# Designing a minibinder against RecO

The target is the DNA repair protein RecO from Caldicellulosiruptor saccharolyticus.

Target sequence: MKFIKAKGIVLKDVNFEESSKILTIFTSELGKIQALSKNCRRTLSPLGAVSQPLIYSEFVFTKTKEIYSISSASVIESFFDITQNVDLTIYSSYLIELVDSFIQIEQKNEDILRLLLNSLYMLKKGADPETVCRIFEIKMLIFTGFFPQFTQCVKCQKSNLSRIFFSFKNAGVVCAECKEENDMEISLEVVEKILIIAATDLKKLSKIRISKNLNNVLKTLMTTYIKLVLQKDVKILDFFKFIK

Starting binder: LNPDLKFIKLDEEDGRLFFLFSYKGYLVRVYADAHAYLFDKKTGKLVESYYNPNAKSIDELADQIIKLIQ

In silico complex, binder last:
């Protein structure tokens, strides 16, 4: 019997059979995988605590054909203080839903795993959750190759635009001459903040501050664009109206 | 808030997300459309429903529905 070690964070759990779960786990070594957590819903199961979203653990798997099964796990970080707070649960579940949506089965991405863990630690340490989300959205687009064109008009390639419009259809900014009816006018400040965040090293993201007014524009821009890239709704966003 | 009302988790069933709370012998589900539902934990049967589109938080909806059975 071959044992496979991997460090990973649980993105999703689905009940399976009477007392088990199928977990979606984003690992550094194996990418995003699905694994059987057998009988983890039984009282006093040694797999109970680790078989929940947000739990970051070192797992030991066995693999039969195409199926991973959890043999054992050791918790690295539970993010318990996040899971005890309704608002922080909304924010952290948003980040997890984005990762699960952008990453394919068995796709590896160490940059995205580090970004997710760093973002969850920032939430745990009391960083402004809105700012954490804006940073995460921008860095995810960088790391997934969907980062829009912000430095020149995507239609005519003119730079240094006097008025700037974001074209969701063309994934980038357009000048006033190239804009279409549904393009969103944005300020130079918005573009500059996006470019600063995109260029900021992971270790320095916690130093970024975003004003409330700027956050409102970025939130609309990023959540709208991300839904188009993913070609689906992001379900947890419907709960954001309940955040104080 | 009522000290017997405990947040459990964010969960999903039939493609719909909900916040799950416990209150004594009941389970409470709170949905994004501002509906809350209270179930008898032992039987699984629906006991009460509640709707408040003006609620300011998930906790508020959960607190409001448990008051209907007091």

None of these binders has been made or tested, so all structures and effects on binding are predictions.

## The hydrophobic face and its neighboring loop

Step 1 applies Y31M+A32V to the starting binder, our first baseline, and is predicted to destabilize the complex. Met31, on strand 3, only grazes the target, as tyrosine does. Val32, in the adjoining loop, keeps alanine's contacts with target Asp238 and Phe239 and its backbone hydrogen bond to Lys241. Binder Phe19 loses target Thr89, perhaps because the bulkier valine shifts the fit, though either change could be responsible.

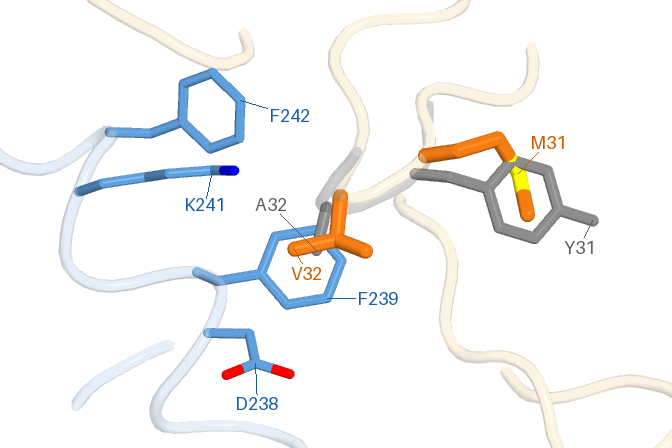
Y31M+A32V near target Asp238, Phe239, Lys241 and Phe242, with old side chains gray, new ones orange and target residues blue. Only one of the repeated predictions is pictured each time, with dashes for its possible hydrogen bonds; only those that persist from model to model count as bonds in the text.

In step 2, F7G+I58E is predicted to destabilize the complex severely. In the baseline, Phe7 on strand 1 covers target Gln84, Val86 and Thr89, while Ile58 on the helix meets target Val86, Phe239 and Phe242. The variant cannot be placed reliably. Removing a ring and introducing a charge against nonpolar groups could both be costly.

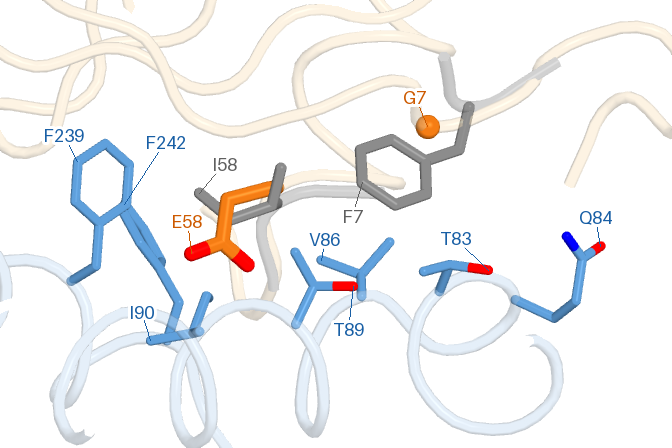
F7G+I58E with target Gln84, Val86, Thr89, Phe239 and Phe242.

Step 3, Y31L+L61M, also gives a less stable predicted complex. Position 31 stays marginal, but the helix loses Leu61's steady contact with target Phe242, even as binder Asp59 reaches target Val86. Flexible methionine may settle against that ring less well than leucine.

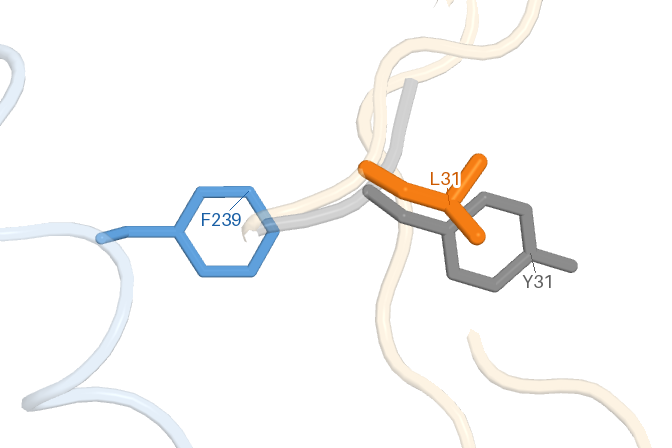
Y31L beside target Phe239.

With I58V, step 4 leaves predicted stability about the same. The shorter side chain keeps isoleucine's partners. Binder Leu17 loses target Phe239, while binder Ser57 and Asp59 reach target Lys244, possibly in compensation. Ile58 stays.

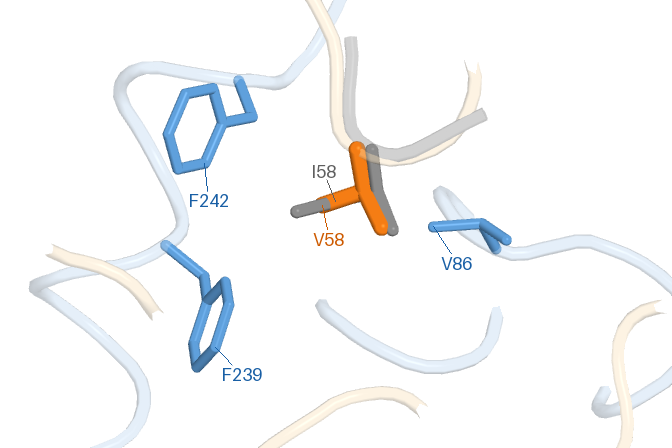
I58V with target Val86, Phe239 and Phe242.

Step 5 makes F18L+F19W, and the predicted destabilization is large. On baseline strand 2, Phe18 merely brushes target Phe239, whereas Phe19 nestles among target Val86, Thr89, Ile90 and Phe239. Tryptophan may be too big for that space, but there is no trustworthy model of this variant, and Leu18 may contribute.

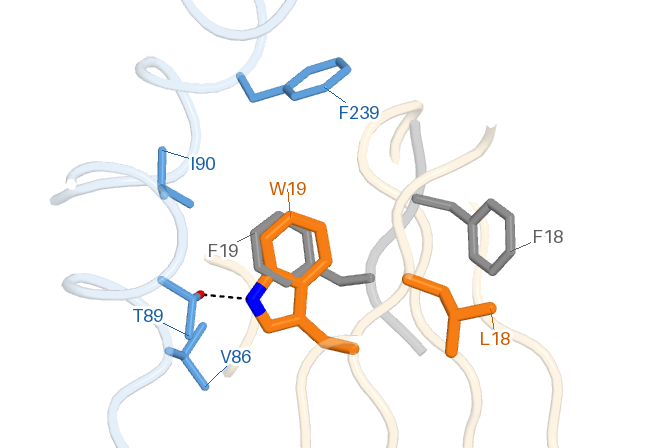
F18L+F19W with target Val86, Thr89, Ile90 and Phe239.

E13K+A32S, in step 6, has no clear predicted effect and is not kept. Position 13 on strand 1 makes no lasting target contact with either charge. Serine, only a little larger than alanine, preserves the loop's packing and backbone hydrogen bond.

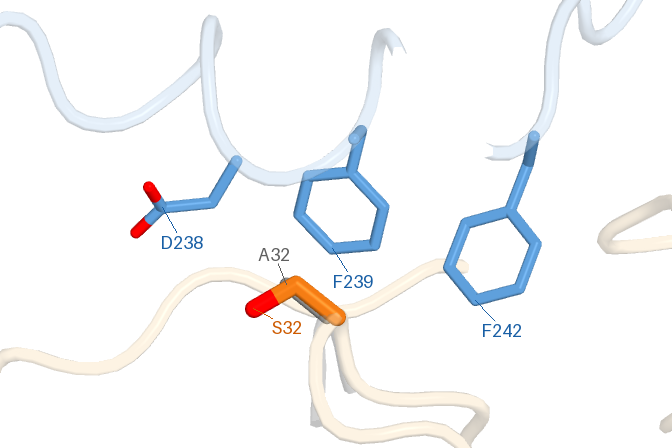
A32S with target Asp238, Phe239 and Phe242.

## The strands facing target Lys235

Step 7, E12W+F19V, is predicted to destabilize the complex. On strand 1, Glu12's salt bridge to target Lys235 gives way to tryptophan packing, and binder Gly15 loses its backbone hydrogen bond to that lysine. Val19 retains only target Phe239, suggesting that it is too short to span the patch that phenylalanine covers.

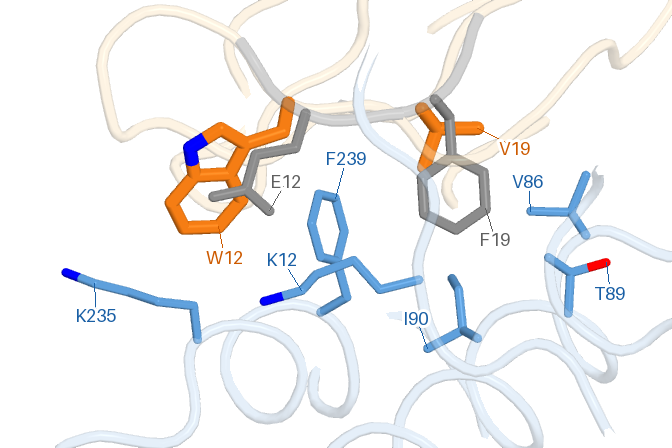
E12W+F19V with target Val86, Thr89, Ile90, Lys235 and Phe239.

Step 8 introduces L17W, and predicted stability hardly moves. Like leucine, this strand 2 tryptophan lies against target Lys235, Ile236 and Phe239. Both polar links to Lys235 disappear, while binder Ala34 and Asp59 gain packing. Those links may therefore be replaceable, which casts suspicion on F19V in the previous step. Leu17 stays.

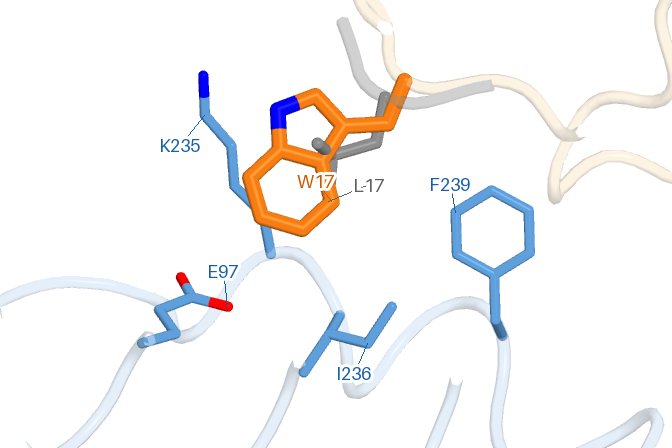
L17W with target Lys235, Ile236 and Phe239.

## The rim around target Lys241 and Lys244

In step 9, A32S+S49T is predicted to stabilize the complex slightly and becomes the baseline. Ser32 keeps alanine's contacts, and position 49 on strand 5 has no steady partner on the target before or after. Elsewhere, binder Ser57 meets target Lys244, and binder Asp59 forms a salt bridge with it. These contacts also appear in step 4 without a net benefit, so they are an incomplete explanation, and neither change can take sole credit.

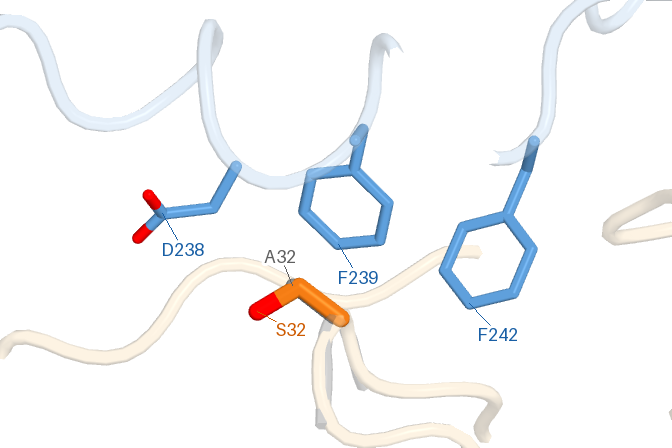
A32S beside target Asp238, Phe239 and Phe242.

Step 10, A34S, is predicted to be roughly neutral and is set aside. Ala34 on strand 4 rests against target Phe242, whereas the more polar serine only skims it and Lys241. Binder Leu10 and Ile58 gain hydrophobic contacts, perhaps offsetting losses at target Gln84 and Lys244.

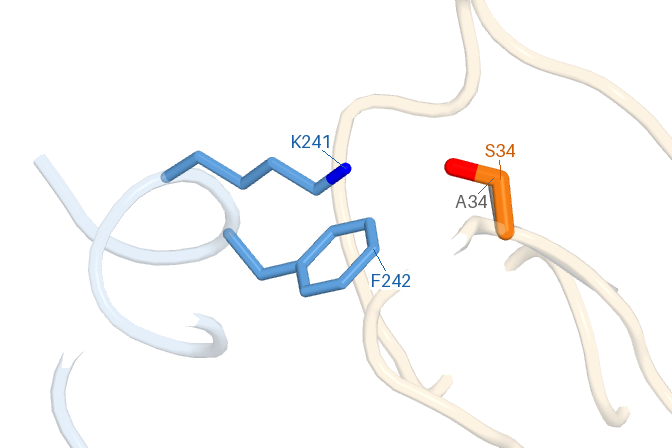
A34S with target Lys241 and Phe242.

S57T, in step 11, yields a more stable predicted complex and is carried forward. Either residue touches target Lys244 from the loop before the binder's helix. Threonine's extra methyl might improve the fit or restrain the loop, but the contacts themselves show no difference.

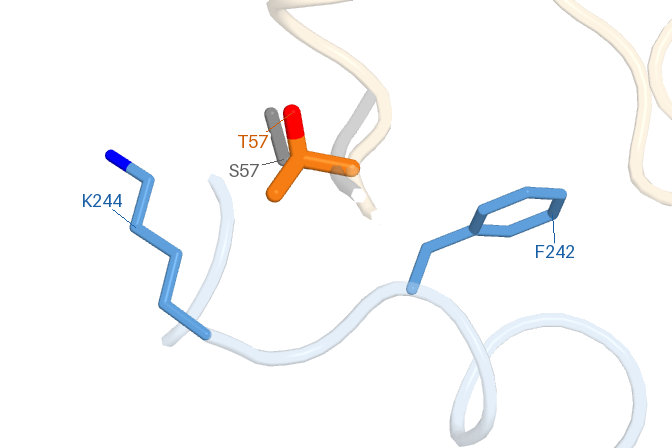
S57T with target Phe242 and Lys244.

## The aromatic pair and the loop at position 32

Step 12 makes F7L+F19M, which is predicted to destabilize the complex. Leu7 keeps target Asn85 and Val86 but loses Gln84 and Thr89. Met19 keeps target Thr89 and Ile90 but loses Val86 and Phe239. Both replacements are hydrophobic, so the broad, flat shape of one or both rings seems to matter.

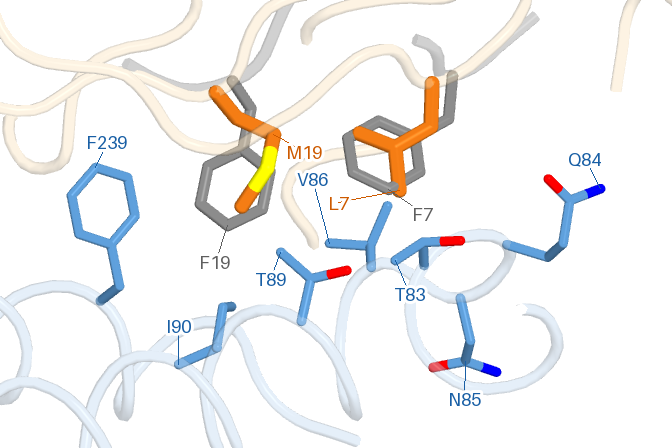
F7L+F19M with target Gln84, Asn85, Val86, Thr89, Ile90 and Phe239.

For F7S+S32I, step 13, the prediction is a sharp loss of stability. No dependable binding arrangement emerges. Small, polar serine probably cannot replace Phe7 over target Val86 and Thr89, and isoleucine may crowd the loop where its backbone bonds to target Lys241.

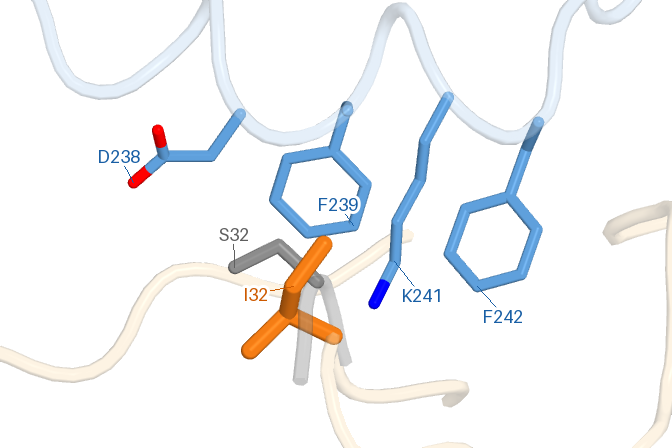
S32I with target Asp238, Phe239, Lys241 and Phe242.

## The start of the binder's helix

Step 14, A34S+D59E, is predicted to stabilize the complex, and both changes join the baseline. Position 34 touches the target only lightly before and after. Glu59 trades aspartate's salt bridge with target Lys244 for packing against Val86, and binder Ile58 gains target Ile90. The added packing may outweigh the approach of Glu59 to the like charge of target Asp87. Since A34S alone is neutral on an earlier baseline, D59E or the combination is the likelier cause.

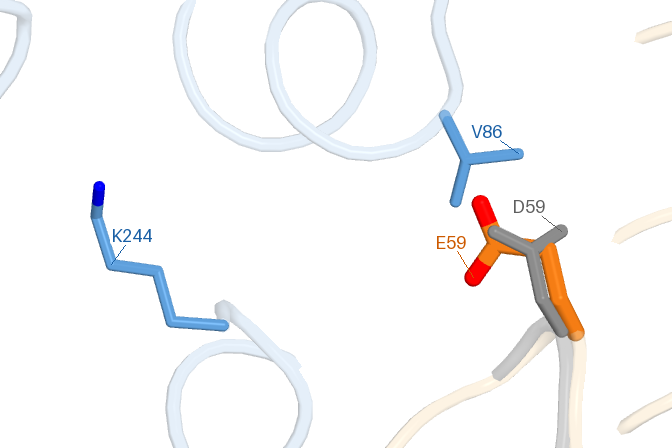
D59E with target Val86 and Lys244.

Step 15, T57S, makes little difference to predicted stability, so Thr57 stays. Serine still meets target Lys244, although binder Phe21 loses target Val86. Set beside step 11, this suggests that threonine's advantage depends on its surroundings.

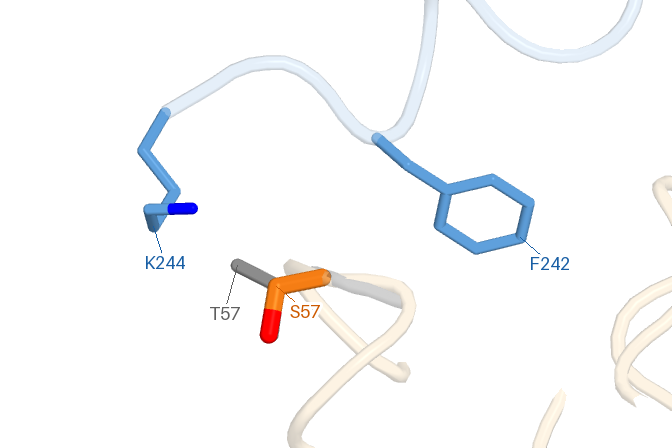
T57S with target Phe242 and Lys244.

## The whole interface

The best design comes from step 14 and carries A32S+A34S+S49T+S57T+D59E. Its complex is predicted to be far more stable than the starting one.

Final binder: LNPDLKFIKLDEEDGRLFFLFSYKGYLVRVYSDSHAYLFDKKTGKLVETYYNPNAKTIEELADQIIKLIQ

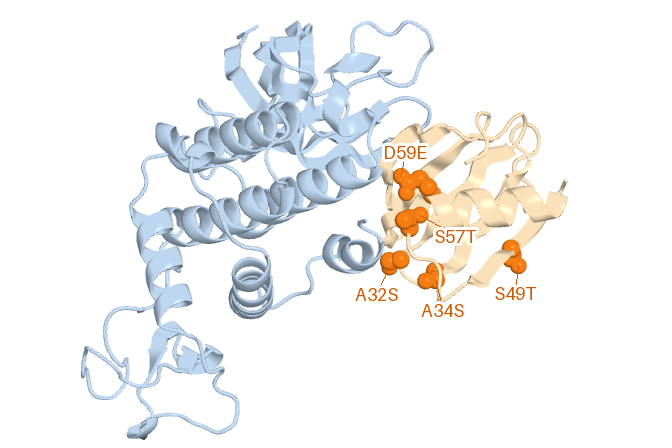
The final complex, with the target pale blue, the binder pale orange and side chains that differ from the start as orange spheres.

The predictions favor a binder that covers target Val86, Thr89, Ile90, Phe239 and Phe242 with well-fitted hydrophobic side chains: phenylalanine at binder positions 7 and 19, isoleucine or valine at 58, and probably leucine at 61. Position 17 accepts leucine or tryptophan. Around this core, they favor a small residue at 32 with its backbone bonded to target Lys241, threonine or, in some settings, serine at 57, and glutamate at 59 together with serine at 34.

They argue against shrinking Phe7, resizing Phe19, charging position 58, or putting a branched hydrophobic residue at 32. Each of these warnings comes from paired changes, so the blame on any single position remains an inference.